# Editing a nanobody against an SMI1/KNR4 family protein

The starting design was a 119-residue nanobody (VHH), modelled with all three of its binding loops, CDR1 to CDR3, against an SMI1/KNR4 family (SUKH-1) protein from Eubacteriales.

Target sequence: MWAKFDFNDPYEGEIIESINNIPIPVEYIDFMKKHNGGEGDTGKSWLLLYPFEELVEINEDYQEYLKDGFIIGSNGGGELFGINGDGKYFIVPDIVEEEYLTVIGNSIENLPEDINRYWSNQ

Starting design: EVQLQESGGGLVQAGGSLRLSCAASGRTFSAFAMGWFRQAPGKEREFVAEIRYFGDITYYADSVKGRFTISRDNAKNTVYLQMNSLKPEDTAVYYCAARREGLPDPLYWGQGTQVTVSS

Modelled complex:
């Protein structure tokens, strides 16, 4: 879970509801209001979760490669994490293409465990 | 939206050392793999070194391995290239580059700094 995570301070800025016309899940917004990203060890992977206010700028670079989702973080070593248009969490390898997305979960609260489960099955 | 500024180039004798710096501006520095490329006159730009967010994940071209060391200071948004045992064939314009994780090619480039190695 998130117990080993070094969170940033709560997000207190403007709330946006979509990135590249993809809806941001309300549960993700609520999480970021309490924990505006940060980084930590999930157990089997590092997770760098980008601050909410950086997501628009970060995702400008991905929009021609990723049409049904947006990137929220990385493991710092070759994989990215994101949220798709169905509100599901995915992992994608170091070359972002729609066909290489793997859905790993459906809530931010479970994301560290979902990442660990992914690596346990590899 | 990220701007890169190289410094530290100059003229050095063969066998000498130089340290290049690249200051990055912008709030998304942590989302980039940072690298150095170089271009000699009449040649194509070639990869030199890259460093991921974690500073112990590094990659080097074979021609510089063991002589050059890339490092980054995430708190200062700066990447460095320590160049030792310099050779005349290292003479080139050195470019700092930022590659967004998950994309194959650098998106942002510095203006370059000249390194000249005399025999």
């Amino acid at each position: 879970m998130w117990a080993k995570f070094d969170f940033n301070d709560p997000y207190e800025g403007e709330i946006i509801e979509s990135i590249n016309n993809i809806p941001i899940p309300v549960e993700y917004i609520d999480f970021m209001k309490k924990h505006n990203g940060g980084e930590g060890d999930t157990g089997k992977s590092w997770l760098l979760l980008y601050p909410f206010e950086e997501l628009v700028e970060i995702n400008e670079d991905y929009q021609e490669y990723l049409k049904d989702g947006f990137i929220i973080g990385s493991n710092g070593g070759g994989e990215l994490f994101g949220i798709n248009g169905d509100g599901k969490y995915f992992i994608v390898p170091d070359i972002v293409e729609e066909e290489y997305l793997t859905v790993i979960g459906n809530s931010i609260e479970n994301l560290p465990e979902d990442i660990n489960r992914y690596w346990s099955n590899q | 939206e990220v701007q890169l500024q190289e410094s530290g180039g100059g003229l050095v004798q063969a066998g000498g050392s130089l340290r290049l710096s690249c200051a990055a501006s912008g709030r998304t520095f942590s989302a980039f793999a940072m690298g150095w490329f170089r271009q000699a006159p009449g040649k194509e730009r070639e990869f030199v070194a890259e460093i991921r967010y974690f500073g112990d994940i590094t990659y080097y071209a074979d021609s510089v391995k063991g002589r050059f060391t890339i490092s980054r200071d995430n708190a200062k948004n700066t990447v460095y290239l320590q160049m030792n045992s310099l050779k005349p064939e290292d003479t080139a314009v050195y470019y700092c580059a930022a590659r967004r994780e998950g994309l194959p090619d650098p998106l942002y480039w510095g203006q370059g700094t000249q390194v000249t190695v005399s025999s």

All structures, and all verdicts on whether an edit strengthened, weakened or maintained binding, came from computation and not from experiment. Residues are numbered sequentially along each chain, without an antibody numbering scheme.

CDR1 rested on the target's Tyr50, Glu54 and Ile58. CDR2 met the target's strand residues Glu39, Trp46 and Leu48, its glycine loop (Gly76 to Gly78) and its Asp94. CDR3 lay along the target helix bearing Asp61, Tyr62 and Tyr65, and also reached the loop containing Asp94 and Val96. Each trial was made from, and compared with, the best design so far, called the incumbent.

## Trial 1: Leu103→Lys and Tyr108→Phe

Two CDR3 residues changed together. Leu103, which lay against the target's Asp61, Tyr62 and Tyr65, became lysine, and Tyr108, which hydrogen-bonded to that same Asp61, became phenylalanine.

The variant ranked far worse, and the starting design remained the incumbent. No reliable pose emerged. One edit put a charge at a nonpolar contact and the other removed a hydrogen-bonding hydroxyl, but this trial could not separate their effects.

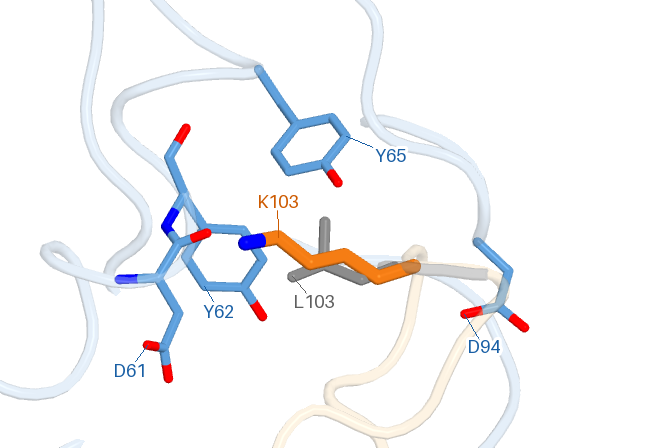
Leu103→Lys, with the variant laid onto the earlier pose, showing the old side chain in gray, the new one in orange and the target's Asp61, Tyr62, Tyr65 and Asp94 in blue. Each close-up shows one of several predicted models, with close polar atoms joined by dashes; only those that persist from model to model count as bonds in the text.

## Trial 2: Phe54→Leu

Leucine replaced Phe54 in CDR2, whose ring touched the target's Trp46 and Gly76.

Predicted binding improved, and the variant became the incumbent. Leu54 kept both contacts and added a backbone-to-backbone hydrogen bond with Gly76, while the binder's Arg52 gained contact with target Gly77. A smaller side chain that was still hydrophobic probably let CDR2 settle closer to the glycine loop.

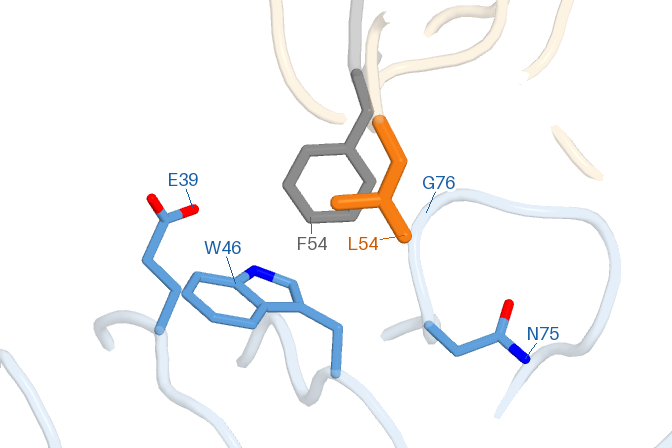
Phe54→Leu beside the target's Glu39, Trp46, Asn75 and Gly76.

## Trial 3: Asp105→Glu

Asp105 in CDR3, which had no lasting contact with the target, was lengthened to glutamate.

Predicted binding was essentially unchanged, so the edit was not kept. Glu105 found no steady partner either. An extra methylene with the same charge apparently mattered little outside the contact surface.

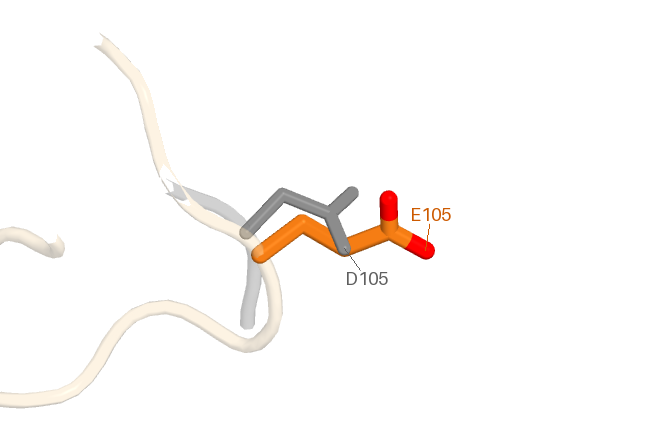
Asp105→Glu, with no target residue near enough to draw.

## Trial 4: Tyr53→Ser

Tyr53 in CDR2 became serine. The tyrosine had lain against the target's Glu39 and Leu48, hydrogen-bonded to Glu39 and paired its backbone with that of Gly76.

This design ranked worse and was set aside. Ser53 only grazed the target's Ser74 and Gly76. The binder also lost the Arg52 and Leu54 interactions gained in trial 2 and Pro104's contact with target Tyr65, although its Thr28 gained contact with target Glu54. The ring probably braced CDR2, positioning its neighbours as well as making contacts of its own.

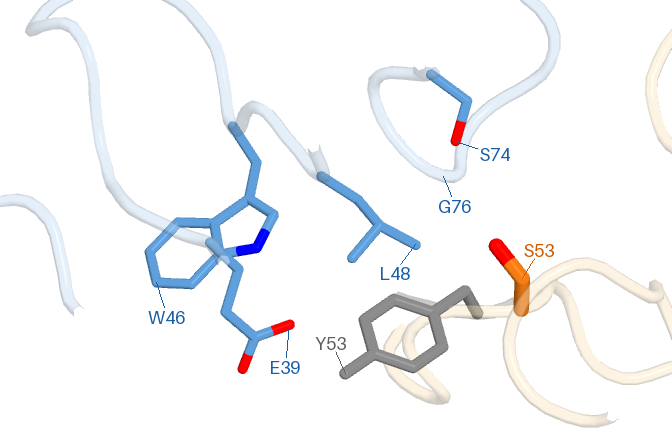
Tyr53→Ser among the target's Glu39, Trp46, Leu48, Ser74 and Gly76.

## Trial 5: Tyr53→Arg

The same tyrosine, with its contacts to the target's Glu39, Leu48 and Gly76, was exchanged for arginine.

Predicted binding was greatly reduced, and the incumbent stood. The variant could not be placed with confidence. Arginine might in principle pair with a glutamate, but a flexible, charged chain was probably a poor substitute for a flat ring against the target's Leu48.

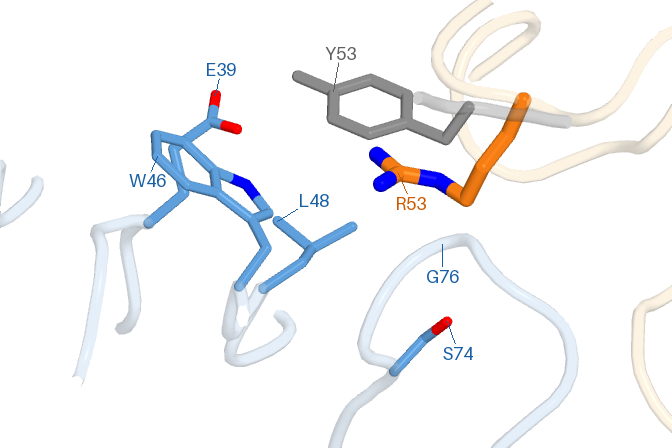
Tyr53→Arg with the target's Glu39, Trp46, Leu48, Ser74 and Gly76.

## Trial 6: Leu103→Lys

Lysine again replaced Leu103, this time alone, at the CDR3 contact with the target's Asp61, Tyr62 and Tyr65.

The design ranked far worse and was discarded, again without a dependable pose. Lysine's slender chain and compact charged tip may have suited the two tyrosine rings less well than branched leucine did. This edit could therefore have accounted for trial 1, leaving the effect of Tyr108→Phe unknown.

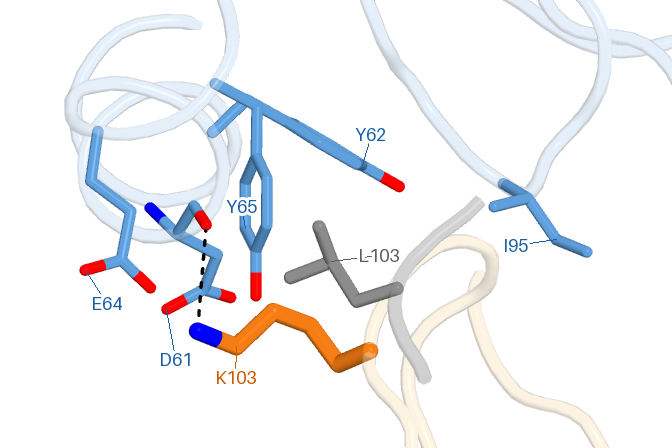
Leu103→Lys near the target's Asp61, Tyr62, Glu64, Tyr65 and Ile95.

## Trial 7: Leu54→Gly

Leu54 in CDR2, which touched the target's Trp46 and Gly76 and shared a backbone hydrogen bond with the latter, became glycine.

Predicted binding fell sharply, so leucine stayed. The modelled placement was too uncertain to give contacts. Glycine can make the same backbone bond, but it offers no side chain to cover a tryptophan and makes a loop more flexible; either effect could explain the loss.

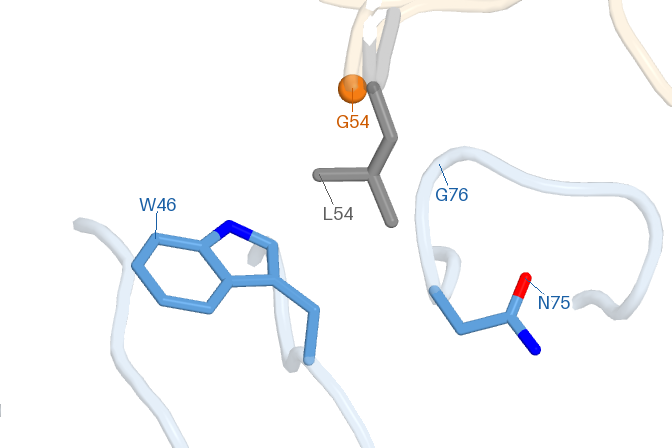
Leu54→Gly, with the variant laid onto the earlier pose beside the target's Trp46, Asn75 and Gly76.

## Trial 8: Ala31→Tyr

In CDR1, Ala31 touched the target's Tyr50. It was enlarged to tyrosine.

The variant ranked about level with the incumbent and was not adopted. Tyr31 spread across the target's Leu48, Tyr50, Pro51, Glu54 and Ile58. However, the binder's Tyr53 lost its packing and hydrogen bond with target Glu39, and its Arg52 left target Gly77. Gains in one loop seem to have been offset in another.

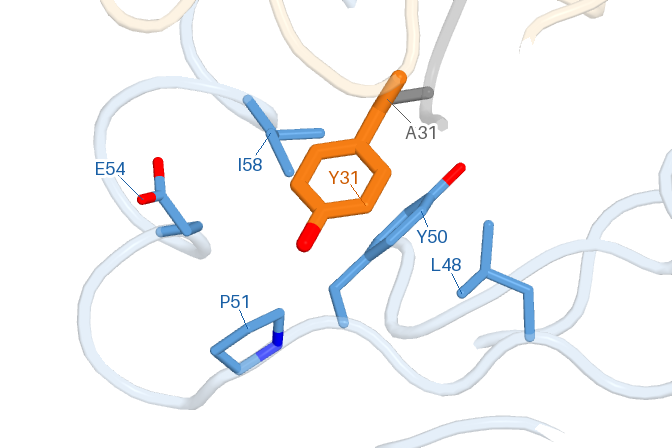
Ala31→Tyr with the target's Leu48, Tyr50, Pro51, Glu54 and Ile58.

## Trial 9: Gly102→Gln

Glutamine replaced Gly102 in CDR3, whose backbone hydrogen-bonded to the target's Asp94 and Val96.

There was no clear change in predicted binding, and glycine was retained. Gln102 hydrogen-bonded to the target backbone at Gly78, Val92, Pro93 and Ile95, and touched Leu80, Asp94 and Ile95. The original backbone bonds disappeared, as did the contacts of binder Arg52 with target Gly77 and binder Pro104 with target Tyr65. The new interactions probably just repaid those losses.

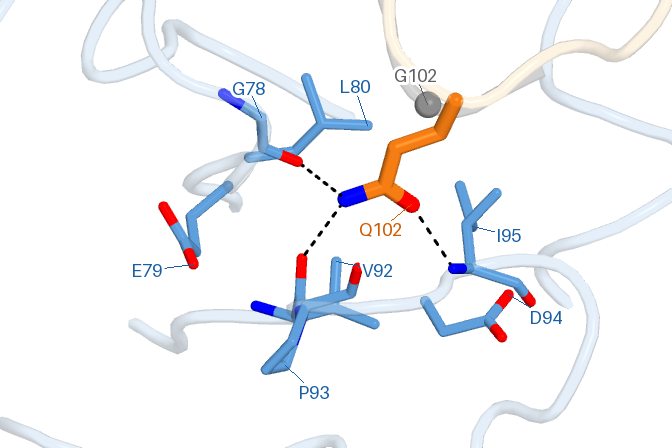
Gly102→Gln amid the target's Gly78 to Leu80 and Val92 to Ile95.

## Trial 10: Arg52→Ser

Arg52 in CDR2 lay on the target's Gly77 and formed a salt bridge with its Asp94. It was shortened to serine.

Predicted binding was reduced, and the edit was dropped. Ser52 merely brushed target Gly76. Elsewhere, binder Glu101 gained a hydrogen bond to target Ser74, while binder Ala31 lost contact with target Tyr50. Serine was probably too short to cover the glycine loop or reach beyond it.

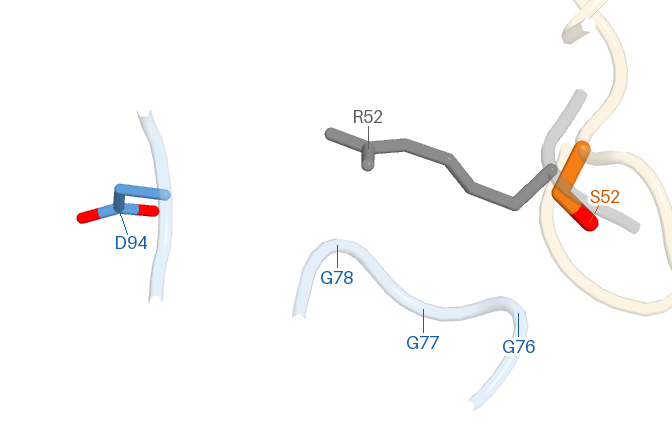
Arg52→Ser beside the target's Gly76, Gly77, Gly78 and Asp94.

## Trial 11: Ser30→Leu

Ser30 in CDR1, in only marginal contact with the target's Leu48, became leucine.

The two designs ranked about the same, and the incumbent was kept. Leu30 nestled against the target's Leu48 and Pro51, but binder Arg52 lost contact with target Gly77, and binder Leu54 lost its backbone bond to target Gly76. As in trial 8, added bulk in CDR1 appeared to come at the expense of CDR2.

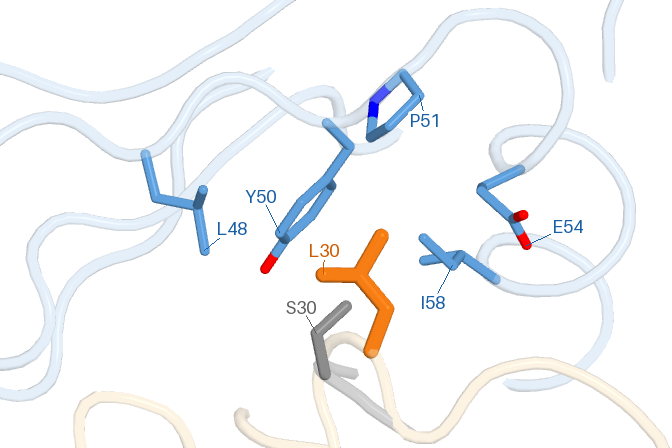
Ser30→Leu, with the old binder laid onto the new pose near the target's Leu48, Tyr50, Pro51, Glu54 and Ile58.

## Trial 12: Leu103→Phe

Phenylalanine took the place of Leu103 in CDR3, opposite the target's Asp61, Tyr62 and Tyr65.

The result ranked far worse, so leucine remained. No trustworthy pose was obtained. Hydrophobicity alone was apparently not enough, and the broad, rigid ring may have been harder to accommodate against the helix.

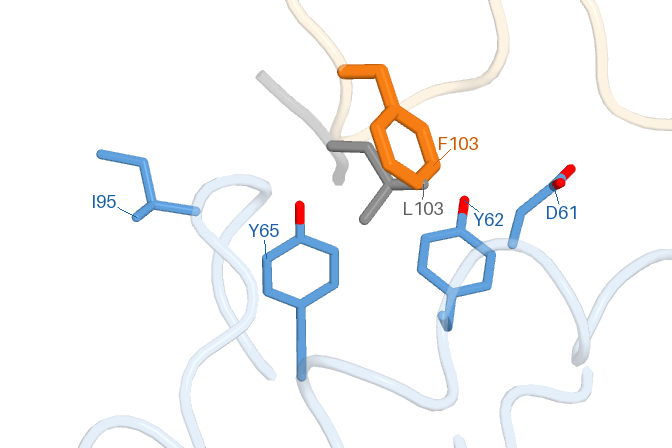
Leu103→Phe near the target's Asp61, Tyr62, Tyr65 and Ile95.

## Trial 13: Arg52→Tyr

Arg52, the CDR2 residue touching target Gly77 and salt-bridged to target Asp94, became tyrosine.

The variant ranked better and took over as the incumbent. Tyr52 lay across the target's Gly76, Gly77 and Gly78. Glycines leave their backbone exposed, offering a flat surface for an aromatic ring. Together with the serine result, this suggested that covering the loop mattered more than keeping the salt bridge.

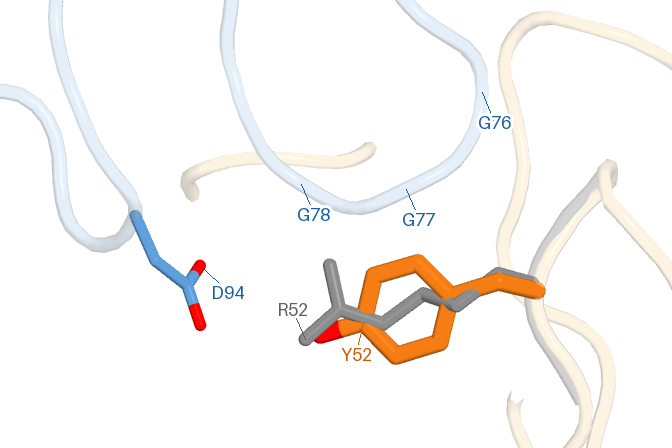
Arg52→Tyr with the target's Gly76, Gly77, Gly78 and Asp94.

## Trial 14: Leu103→Phe

Phenylalanine was tried at position 103 in the design that now carried Tyr52. Leu103 still touched the target's Asp61, Tyr62 and Tyr65.

Predicted binding was reduced, and the edit was rejected. This time a pose emerged, with Phe103 meeting the same residues as leucine. The binder's Thr28, Ala31 and Glu101 gained contacts with target Glu57, Ile58 and Leu80 respectively, while its Ser30 left target Leu48 and its Glu101 left target Gly76. These shifts did not clearly explain the loss, though the ring may have nudged the binder out of position.

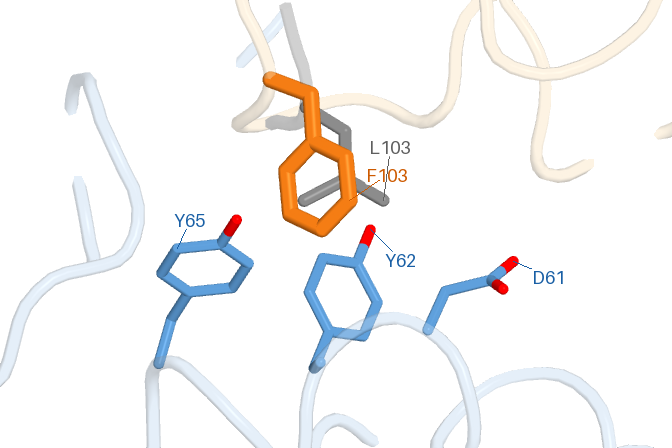
Leu103→Phe beside the target's Asp61, Tyr62 and Tyr65.

## Trial 15: Leu103→Arg

Arginine was substituted for Leu103 at the same patch of target Asp61, Tyr62 and Tyr65.

Predicted binding held roughly steady, and leucine was carried forward. Arg103 touched both tyrosines but no longer Asp61, and the binder's Ser30 and Glu101 lost the same contacts as in trial 14. Unlike lysine, arginine ends in a flat group that can lie against aromatic rings, and it is more flexible than phenylalanine. That may explain the tolerance, although lysine was tested only before Tyr52 was introduced.

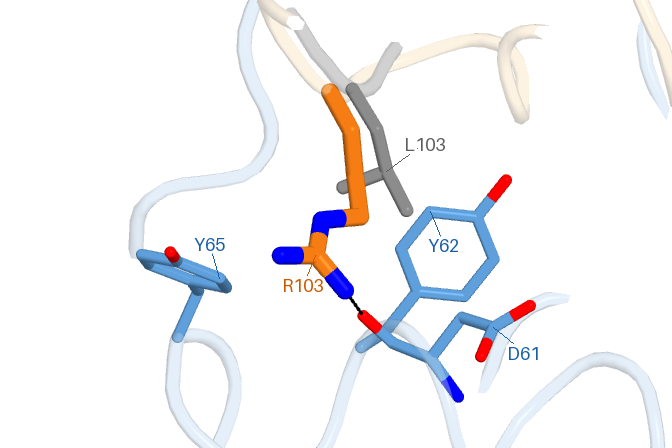
Leu103→Arg with the target's Asp61, Tyr62 and Tyr65.

## Trial 16: Ala33→Val and Pro106→Ile

Ala33 in CDR1 became valine, and Pro106 in CDR3 became isoleucine. Neither original residue had a persistent contact with the target.

The pair improved predicted binding, and both edits entered the incumbent. The new residues also stayed clear of steady target contact. Elsewhere, binder Thr28 and Ala31 gained contacts with target Glu57 and Ile58 respectively, binder Glu101 hydrogen-bonded to the backbone of target Gly77, and binder Ser30 left target Leu48. The benefit was probably indirect, through loop shape or internal packing, and could not be assigned to either edit alone.

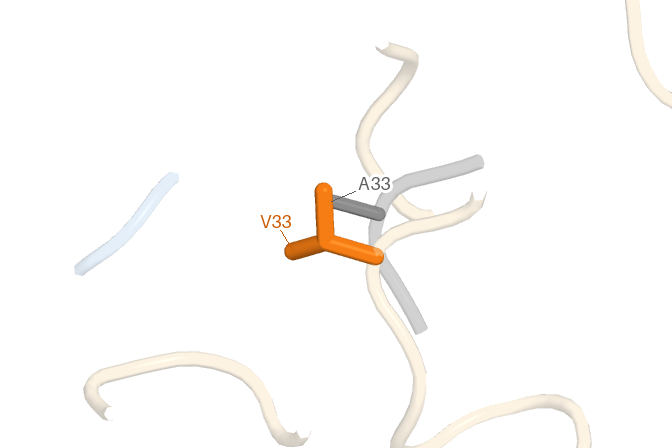
Ala33→Val, with no target residue close enough to show.

## Trial 17: Leu107→Asp

Leu107 in CDR3, which rested against the target's Asp61, was changed to aspartate.

The design ranked far worse, leaving the incumbent in place. Asp107 brought a negative charge close to that of Asp61, making repulsion the likely cause. Binder Gly102 gained a backbone hydrogen bond to target Asp94, but in CDR1, Thr28 lost target Glu57 and Ile58, and Ala31 also lost Ile58.

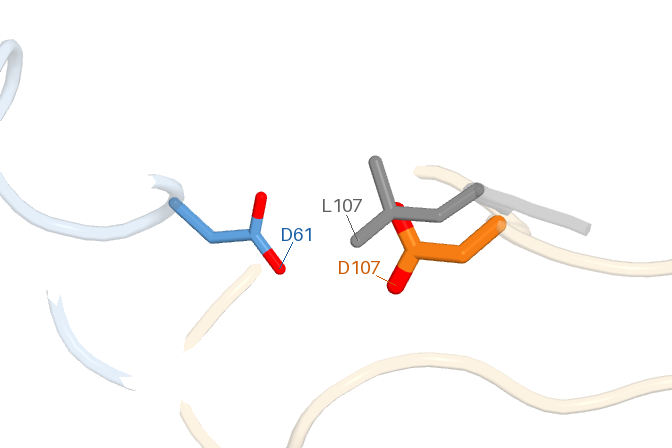
Leu107→Asp beside the target's Asp61.

## The final design

The best design was the one from trial 16, carrying Ala33→Val, Arg52→Tyr, Phe54→Leu and Pro106→Ile. It ranked far better than the starting design, and its interface was predicted with confidence.

Final sequence: EVQLQESGGGLVQAGGSLRLSCAASGRTFSAFVMGWFRQAPGKEREFVAEIYYLGDITYYADSVKGRFTISRDNAKNTVYLQMNSLKPEDTAVYYCAARREGLPDILYWGQGTQVTVSS

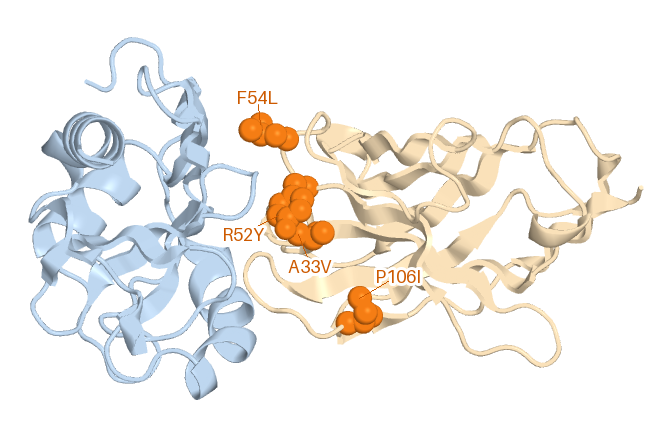
The whole final complex, with the target in pale blue, the binder in pale orange and the side chains that differ from the start as orange spheres.

## What this target wants from a binder

The predictions favor a CDR2 fitted closely to the target's glycine loop and nearby strands. That means tyrosine at binder position 52 to cover the glycines, tyrosine at 53 to meet target Glu39 and Leu48, and a medium-sized hydrophobic residue such as leucine at 54 against target Trp46. Very small residues at these positions, and arginine at 53, are disfavored.

In CDR3, the favored arrangement has Arg100 salt-bridged to target Asp61, Glu101 hydrogen-bonded to target Ser74 and the glycine loop, and leucines at 103 and 107 against the helix. Position 103 tolerates arginine, at least alongside Tyr52, but the predictions argue against lysine or phenylalanine there, and against an acidic residue at 107.

Larger side chains at binder positions 30, 31 and 102 add contacts without a predicted gain, whereas Val33 and Ile106 are favored as a pair despite lying off the contact surface. Overall, the predictions favor preserving the fit of CDR2 and CDR3 over adding contacts that disturb it.